Q: The target is a bacterial GNAT-family acetyltransferase: MMAVPLAWLVSAFDGKAHDRTAFSCGSPELDRYLREHASQDIKRDIARVFVAVRPATTTVCGYCSLSATSFQRDELPAEQARKLPRHPVPAVLLGRLAVDCDAQGSGLGEFLLMDAMHRTLLATQVMAVYAMVVDAKDASAAKFYRKYGFIALPNNAQRLFLPMETIRQLQES

The starting design is a 76-residue minibinder: MTRLERYKAAAQAVADADLARLPEPLRSRVVSTFVFVIPPDEDDPDPRPRFLYGYNLWDPETGRFELTGYVAPRLR

Predicted starting complex, target first:
Amino acid sequence: MMAVPLAWLVSAFDGKAHDRTAFSCGSPELDRYLREHASQDIKRDIARVFVAVRPATTTVCGYCSLSATSFQRDELPAEQARKLPRHPVPAVLLGRLAVDCDAQGSGLGEFLLMDAMHRTLLATQVMAVYAMVVDAKDASAAKFYRKYGFIALPNNAQRLFLPMETIRQLQES
Amino acid sequence: MTRLERYKAAAQAVADADLARLPEPLRSRVVSTFVFVIPPDEDDPDPRPRFLYGYNLWDPETGRFELTGYVAPRLR
């Protein structure tokens, strides 16, 4: 019998409930964000931050951030831009996605991406979102997002988008 | 039933089976399941689709959903 992997629990970050003190993902900027800036961004409505823990634990194993953003249509590939109005196009930015070094290679990054896609779908019930947007820190991160159908912007290869229409097609309703 | 519909049904069956493995109290809190089935990347030598799944948990104390689940293997 194969070992059964442990479940993850993803919830809104709460600095009083979640232990962020040992979080280290290999990026000092992403580590500092969780430890020093996330609570303020949440309080100011700049970002929503979601953390993954093992059930019945409080140690942060990974996190992502979601924020509102927009495009100008001319930032998108011509195929998509042609179909869109000239005014700003609403989007959700997956601004950060980080996995603790001890949890890397476990698939948690993929699980956090799924969490972000699902939460964004829920948000479309009350506000318009054309696409999710990500900023890939390097070519490896960009390759990760492309596996899930994200498309690089023509003028910024490290910024990728995934239309909400595509996300809906991926999900069983 | 189309090929995509079959893949989605298979992924849903995996998600339903894995629900039984969730520890309490998480299992009792599940209110719905969700699944994403991602077609194979044309550059990926493995032709099997990928899928992701999870479970929505309602938290009445916060009035928010939490998500739980497992990392899924590729569909057979």
């Amino acid at each position: 019998m194969m070992a059964v992997p442990l479940a993850w629990l993803v919830s809104a970050f709460d600095g009083k409930a979640h232990d962020r003190t040992a979080f280290s993902c290999g990026s000092p900027e992403l580590d500092r964000y969780l430890r020093e800036h996330a609570s303020q961004d949440i309080k100011r409505d700049i970002a929503r931050v979601f953390v993954a823990v093992r059930p019945a634990t409080t140690t942060v194993c990974g996190y992502c951030s979601l924020s509102a953003t927009s495009f100008q249509r001319d930032e998108l590939p011509a195929e998509q831009a042609r179909k869109l109005p000239r005014h700003p196009v609403p989007a959700v930015l997956l601004g950060r996605l980080a996995v603790d070094c001890d949890a890397q290679g476990s698939g948690l990054g993929e699980f956090l991406l799924m969490d972000a896609m699902h939460r964004t779908l829920l948000a479309t019930q009350v506000m318009a979102v054309y696409a999710m947007v990500v900023d890939a820190k390097d070519a490896s991160a960009a390759k990760f997002y492309r596996k899930y159908g994200f498309i690089a912007l023509p003028n910024n290869a490290q910024r990728l988008f995934l239309p909400m229409e595509t996300i809906r097609q991926l999900q069983e309703s | 039933m189309t090929r995509l519909e079959r893949y989605k049904a298979a992924a849903q069956a995996v998600a339903d089976a894995d629900l039984a493995r969730l520890p309490e109290p998480l299992r009792s809190r599940v209110v719905s399941t969700f699944v994403f089935v991602i077609p194979p990347d044309e550059d990926d030598p493995d032709p099997r689709p990928r899928f992701l799944y999870g479970y929505n948990l309602w938290d009445p104390e916060t009035g928010r959903f939490e998500l739980t689940g497992y990392v899924a293997p590729r569909l057979r």

How does it sit?

A: The binder's first strand lays Phe34, Phe36 and Ile38 against target helices around Met114, His118 and Tyr148. Its third strand makes backbone hydrogen bonds with the target's Trp8 and Val10. All structures and outcomes here are model predictions, so experiments might show otherwise.

Q: Taking the best design so far as the template, does leucine 67 to glutamate compromise binding?

A: Yes, the predicted loss is large. Leucine rests against the target's Asp115, His118 and Arg119. Glutamate keeps the backbone bond to Val10 and hydrogen-bonds to His118, but its negative charge near Asp115 probably causes repulsion.

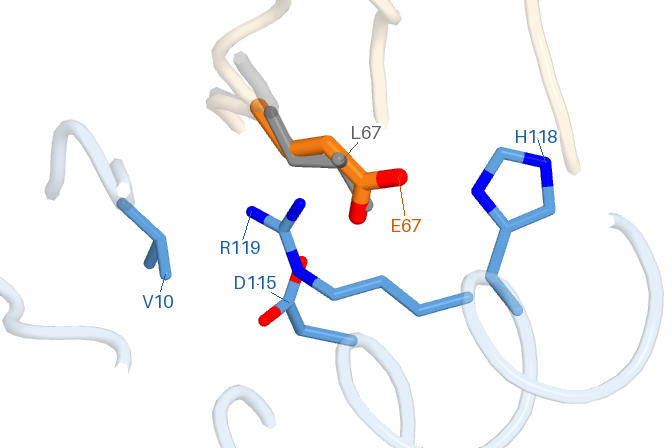
Leucine 67 to glutamate near target Val10, Asp115, His118 and Arg119, with the old side chain gray, the new orange and target residues blue. In every panel, a dashed line is a polar contact in that particular model; the text follows the consensus of the predictions, so the two can differ.

Q: Is the interaction likely to be reinforced by arginine 50 to valine with tyrosine 70 to phenylalanine?

A: No, it is predicted to be badly undermined. Valine meets the target's Tyr148, which arginine only grazes, but phenylalanine keeps Ala7 while losing tyrosine's contacts with target Pro5 and Leu6. Either substitution could be responsible.

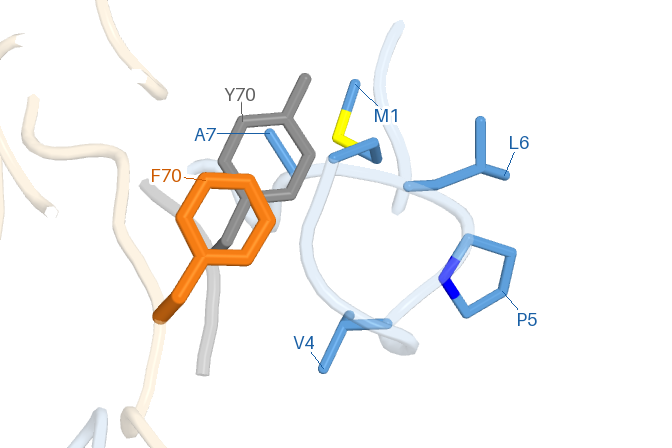
Tyrosine 70 to phenylalanine beside target Pro5, Leu6 and Ala7.

Q: Does phenylalanine 34 to histidine with isoleucine 38 to aspartate tend to improve or spoil binding?

A: It spoils predicted binding severely, leaving no reliable pose. Phenylalanine originally covers target Met114 and His118, and isoleucine touches Tyr148 and Leu170. Burying aspartate's charge there may be costly, though both substitutions add polarity.

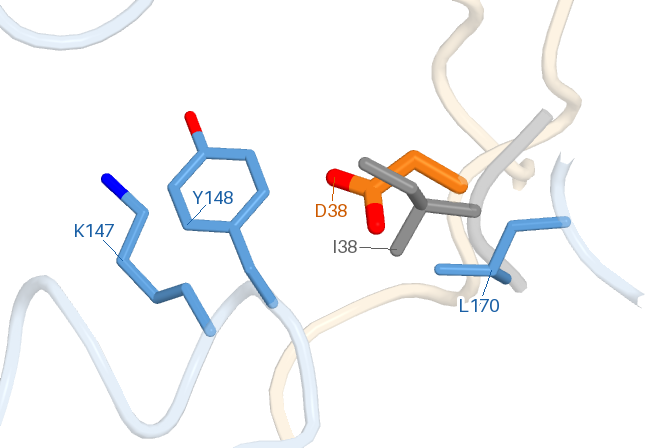
Isoleucine 38 to aspartate, overlaid on the template's pose, near target Tyr148 and Leu170.

Q: Is the variant with phenylalanine 36 to isoleucine and leucine 52 to alanine a stronger or weaker binder?

A: Much weaker in prediction, and it cannot be placed confidently. Phe36 nestles among target residues including Met114, Met117 and Leu170, while Leu52 touches Glu110 and Met114. Shrinking both plausibly leaves this surface poorly filled.

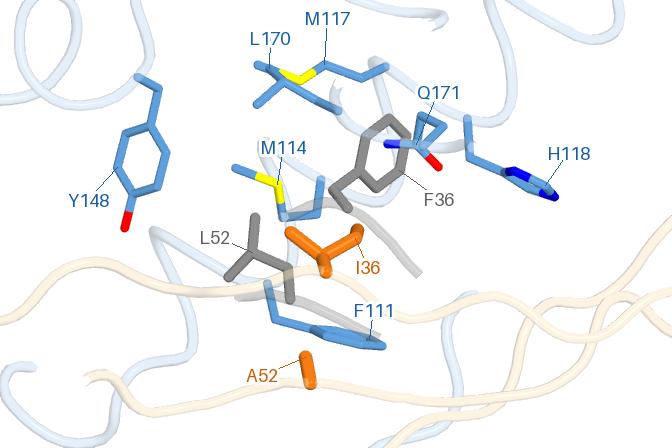
Phenylalanine 36 to isoleucine and leucine 52 to alanine near target Met114, Met117 and Leu170.

Q: Does isoleucine 38 to lysine with leucine 52 to valine compromise binding?

A: Yes, heavily, with no dependable pose predicted. Lysine brings charge to the site by target Tyr148 and Leu170, and valine has less reach toward Met114. Their effects cannot be separated.

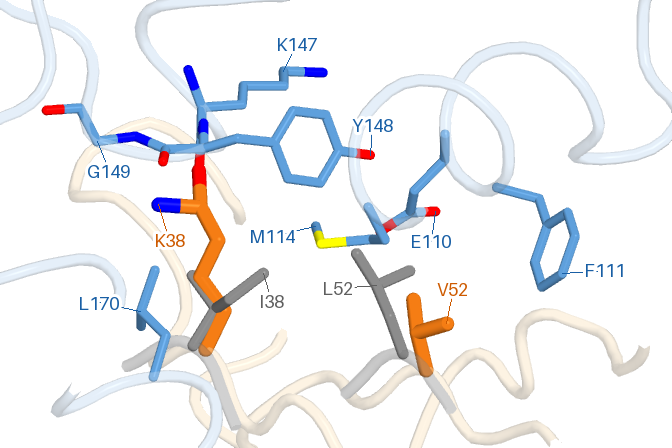
Isoleucine 38 to lysine and leucine 52 to valine near target Met114, Tyr148 and Leu170.

Q: Is glutamine 12 to methionine with leucine 26 to methionine likely to reinforce the interaction?

A: No, it is predicted to weaken. The binder's Met12 makes fuller contact with target Glu172, but Met26 gives up leucine's packing on Leu9 and only brushes Pro55. That trade may be unfavorable in this pose.

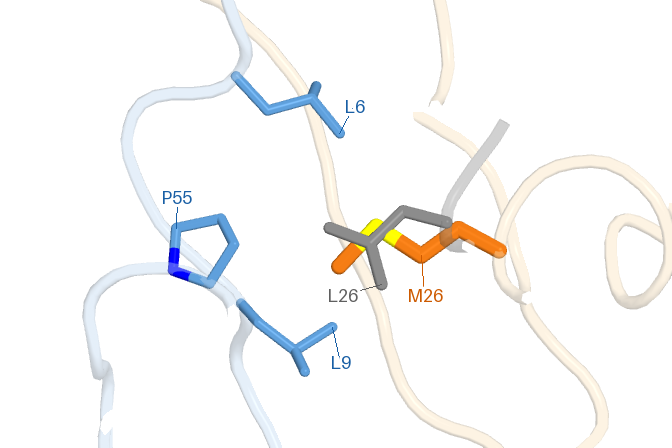
Leucine 26 to methionine near target Leu6, Leu9 and Pro55.

Q: Does leucine 26 to lysine tend to improve or spoil binding?

A: It spoils modelled binding greatly, and the pose becomes uncertain. The target's Leu9 and Pro55 presumably suit leucine better than a charged group, though the binder's second helix might also be disturbed.

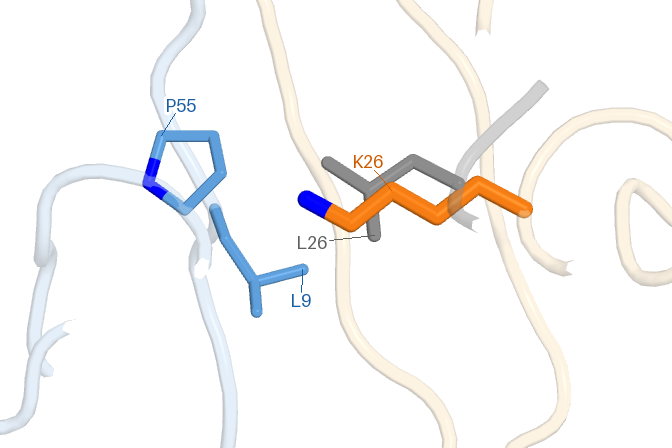
Leucine 26 to lysine, overlaid on the template's pose, near target Leu9 and Pro55.

Q: Is the variant with leucine 67 to asparagine and valine 71 to methionine stronger or weaker?

A: Far weaker, by prediction. Asparagine hydrogen-bonds to target Asp115 but loses leucine's packing, while position 71 trades target Gly107 for Glu110. Together with the glutamate result, this suggests position 67 prefers a nonpolar side chain.

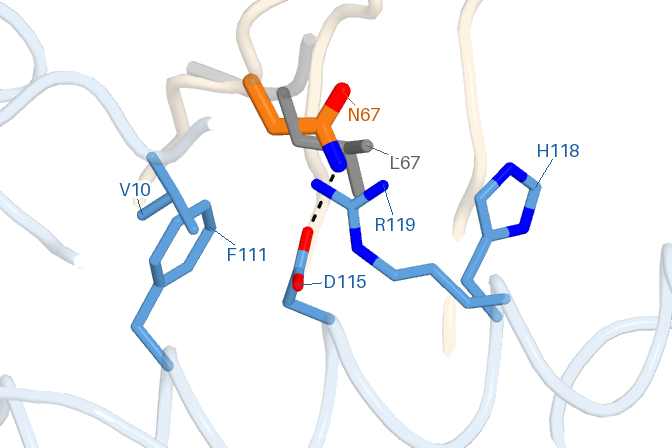
Leucine 67 to asparagine near target Val10, Asp115 and His118.

Q: Does arginine 21 to tyrosine with phenylalanine 34 to lysine compromise binding?

A: Yes, the computed drop is steep. Tyrosine keeps target Val4 and adds Met1, but lysine loses Met114 and scarcely reaches His118. The binder's Phe36 also leaves His118, so the harm may involve neighboring residues.

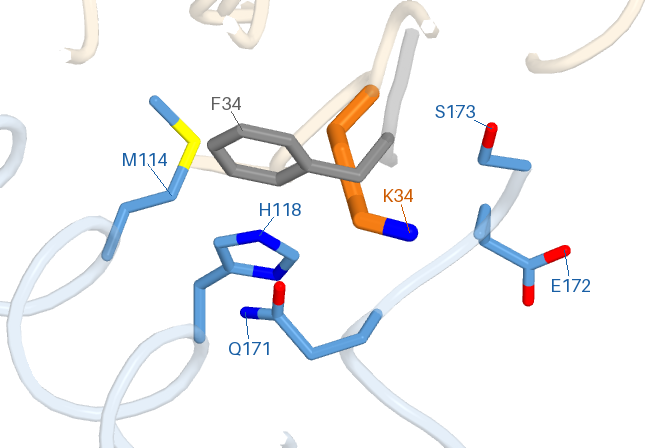
Phenylalanine 34 to lysine near target Met114, His118 and Gln171.

Q: Is phenylalanine 36 to tyrosine likely to reinforce the interaction?

A: No, it is predicted to undermine it drastically, with no trustworthy pose. The largely nonpolar pocket formed by target Met114, Met117, Leu121, Ile167 and Leu170 may lack room or a hydrogen-bond partner for the added hydroxyl.

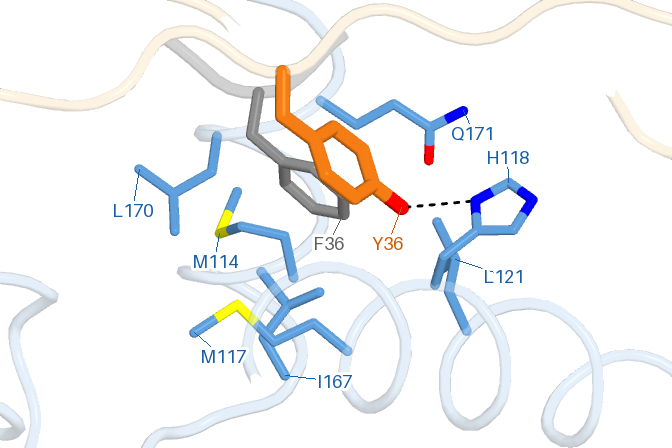
Phenylalanine 36 to tyrosine among target Met114, Met117, Leu121, Ile167 and Leu170.

Q: Does valine 35 to methionine tend to improve or spoil binding?

A: It spoils predicted binding considerably. Valine's backbone hydrogen bond with target Glu172 disappears, and methionine only skims Leu170 and Gln171. Branched valine favors strands and may hold this backbone in position.

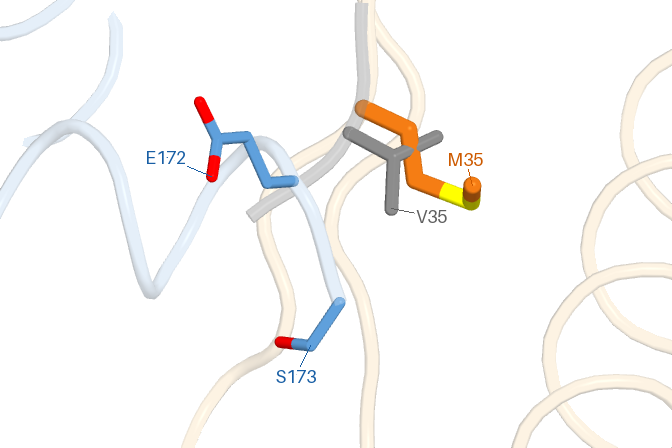
Valine 35 to methionine beside target Glu172 and Ser173.

Q: Is the arginine 50 to lysine variant stronger or weaker?

A: Much weaker in the model. Arginine makes only glancing contact with target Lys147 and Tyr148, while lysine puts its charge close to Lys147. Repulsion may contribute, but arginine is positive too, so the explanation is incomplete.

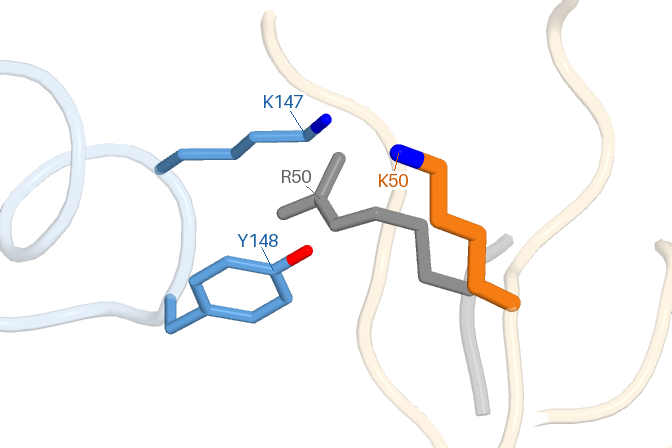
Arginine 50 to lysine near target Lys147 and Tyr148.

Q: Does glutamate 66 to glutamine compromise binding?

A: Yes, the predicted decline is large. Glutamine keeps target Ser11 and adds Leu9, so its own contacts do not explain this. Elsewhere, the binder's Phe65 loses its backbone bond to Arg119.

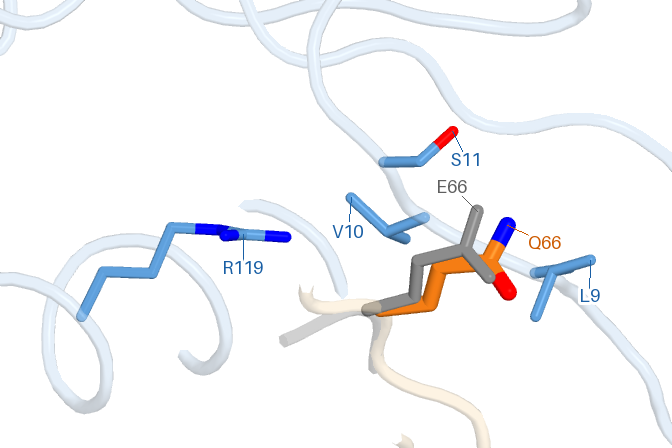
Glutamate 66 to glutamine near target Leu9, Ser11 and Arg119.

Q: Is phenylalanine 34 to glycine likely to reinforce the interaction?

A: Yes, it is predicted to, and this variant becomes the template. Glycine surrenders the ring's contact with target His118 and hardly meets Met114, but the pose shifts. The binder's Asp18 and Leu22 now reach target Val4, and Arg21 hydrogen-bonds to Met2's backbone, while Leu26 leaves Leu9 and Pro55. Removing the side chain may permit a fit that bulkier histidine or lysine would not.

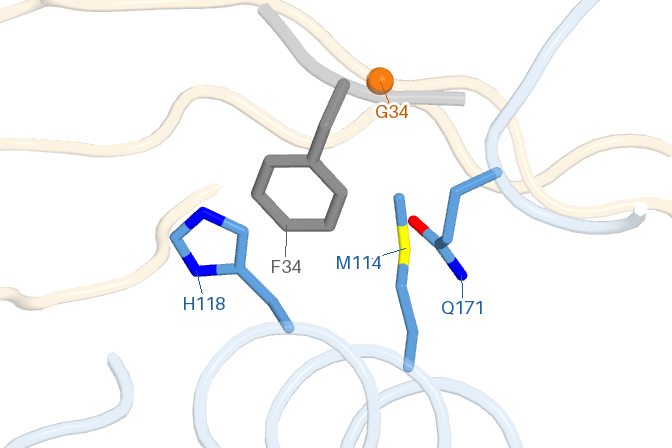
Phenylalanine 34 to glycine near target Met114, His118 and Gln171.

Q: Does asparagine 56 to phenylalanine with tyrosine 70 to leucine tend to improve or spoil binding?

A: It improves predicted binding, so both substitutions join Gly34 in the template. Phenylalanine gives up asparagine's hydrogen bond to target His118 but lies against both His118 and Met114, perhaps covering surface the old Phe34 vacated. Leucine keeps target Pro5 and Leu6 but drops Val4. Neither can be credited alone.

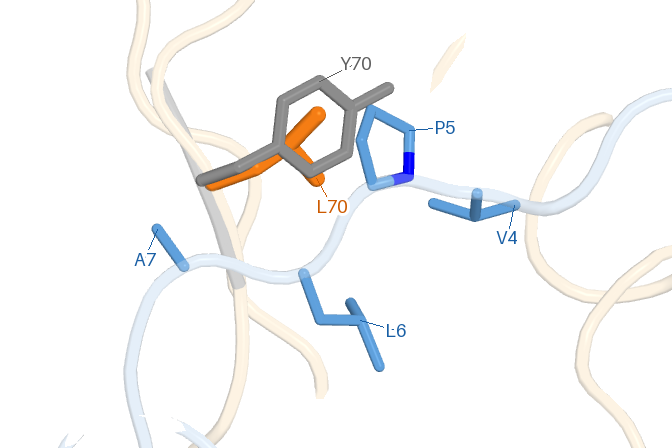
Tyrosine 70 to leucine beside target Val4, Pro5 and Leu6.

Q: Is the variant with aspartate 18 to tryptophan and phenylalanine 65 to isoleucine stronger or weaker?

A: It is predicted to be far weaker. Tryptophan keeps target Val4 and adds Pro5, while isoleucine retains the backbone bond to Arg119 but loses Leu122. That lost packing may matter, as may tryptophan's bulk.

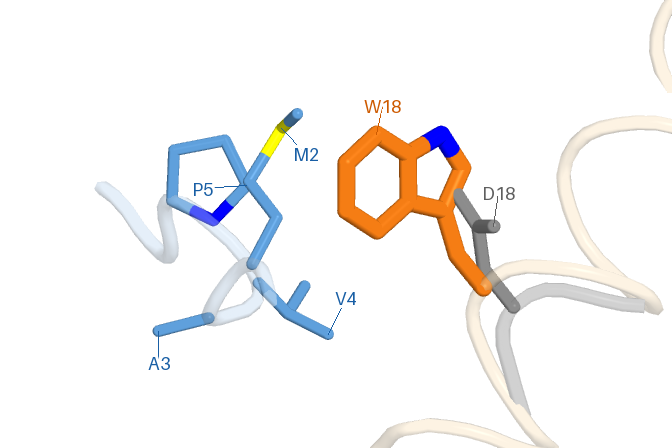
Aspartate 18 to tryptophan near target Val4 and Pro5.

Q: Does leucine 52 to lysine with phenylalanine 65 to threonine compromise binding?

A: Yes, severely, and the model finds no convincing pose. The template's Leu52 rests against target Glu110 and Phe111, and its Phe65 against Leu122. Both nonpolar contacts are probably sacrificed, despite lysine's chance to pair with Glu110.

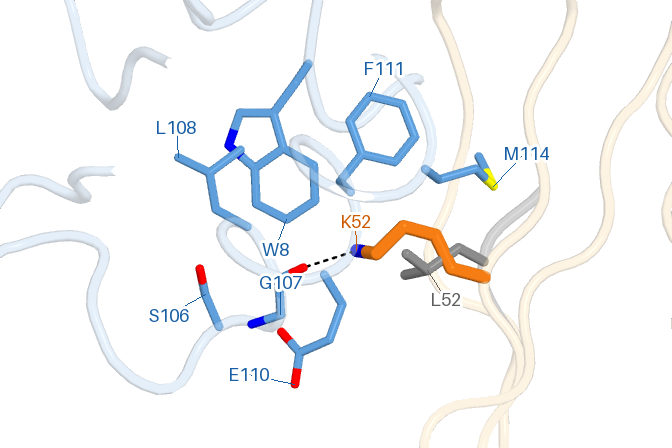
Leucine 52 to lysine near target Glu110, Phe111 and Met114.

Q: Is arginine 64 to serine likely to reinforce the interaction?

A: No, predicted binding stays about level, and the template keeps arginine. Serine loses the contact with target Ala12, which apparently contributes little.

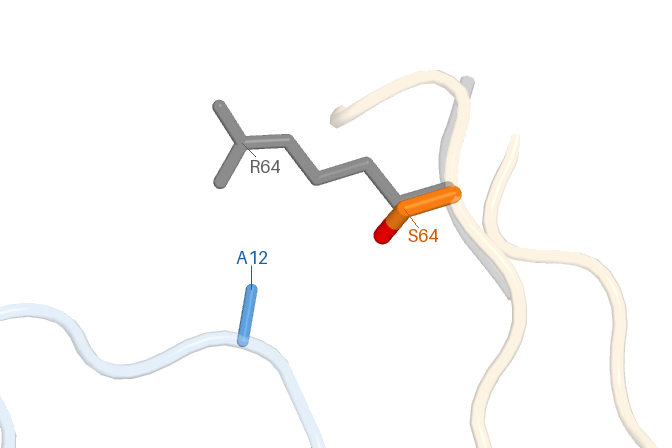
Arginine 64 to serine beside target Ala12.

Q: Which design is best overall?

A: The one combining phenylalanine 34 to glycine, asparagine 56 to phenylalanine and tyrosine 70 to leucine. It is predicted to bind far better than the start, with a confidently modelled interface.

Its sequence is: MTRLERYKAAAQAVADADLARLPEPLRSRVVSTGVFVIPPDEDDPDPRPRFLYGYFLWDPETGRFELTGLVAPRLR

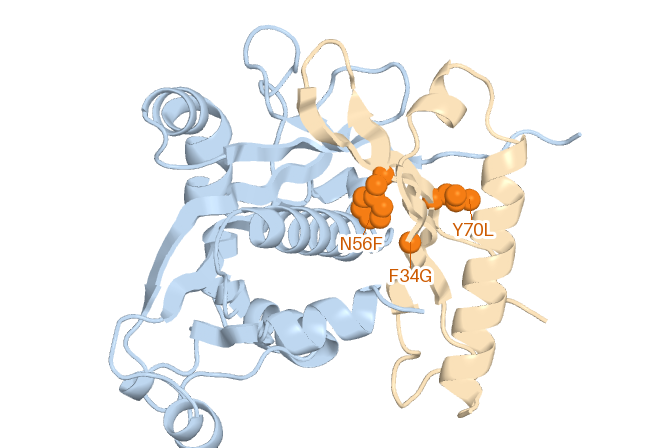
The whole final complex, with the target pale blue, the binder pale orange and side chains differing from the start as orange spheres.

Q: What does this target want from a binder?

A: The predictions favor a strand whose backbone, at binder positions 67 to 69, hydrogen-bonds to the target's Ala7, Trp8 and Val10, flanked by nonpolar side chains against the target's helices. In the final pose, Phe36 meets target Met114 and Tyr148, Leu52 and Leu67 meet Phe111, Phe56 covers Met114 and His118, and Phe65 reaches Leu122. The binder's Arg21, Leu22 and Leu70 hold the target's N-terminal segment, and its Asp41 forms a salt bridge with Lys147.

Glycine is favored at binder position 34, while position 64 tolerates serine. In the starting pose, the predictions disfavor lysine at 26 or 50, methionine at 35, tyrosine at 36, glutamine at 66 and glutamate at 67. Paired substitutions also caution, less directly, against charge at 38 and small or polar residues at 52 and 65.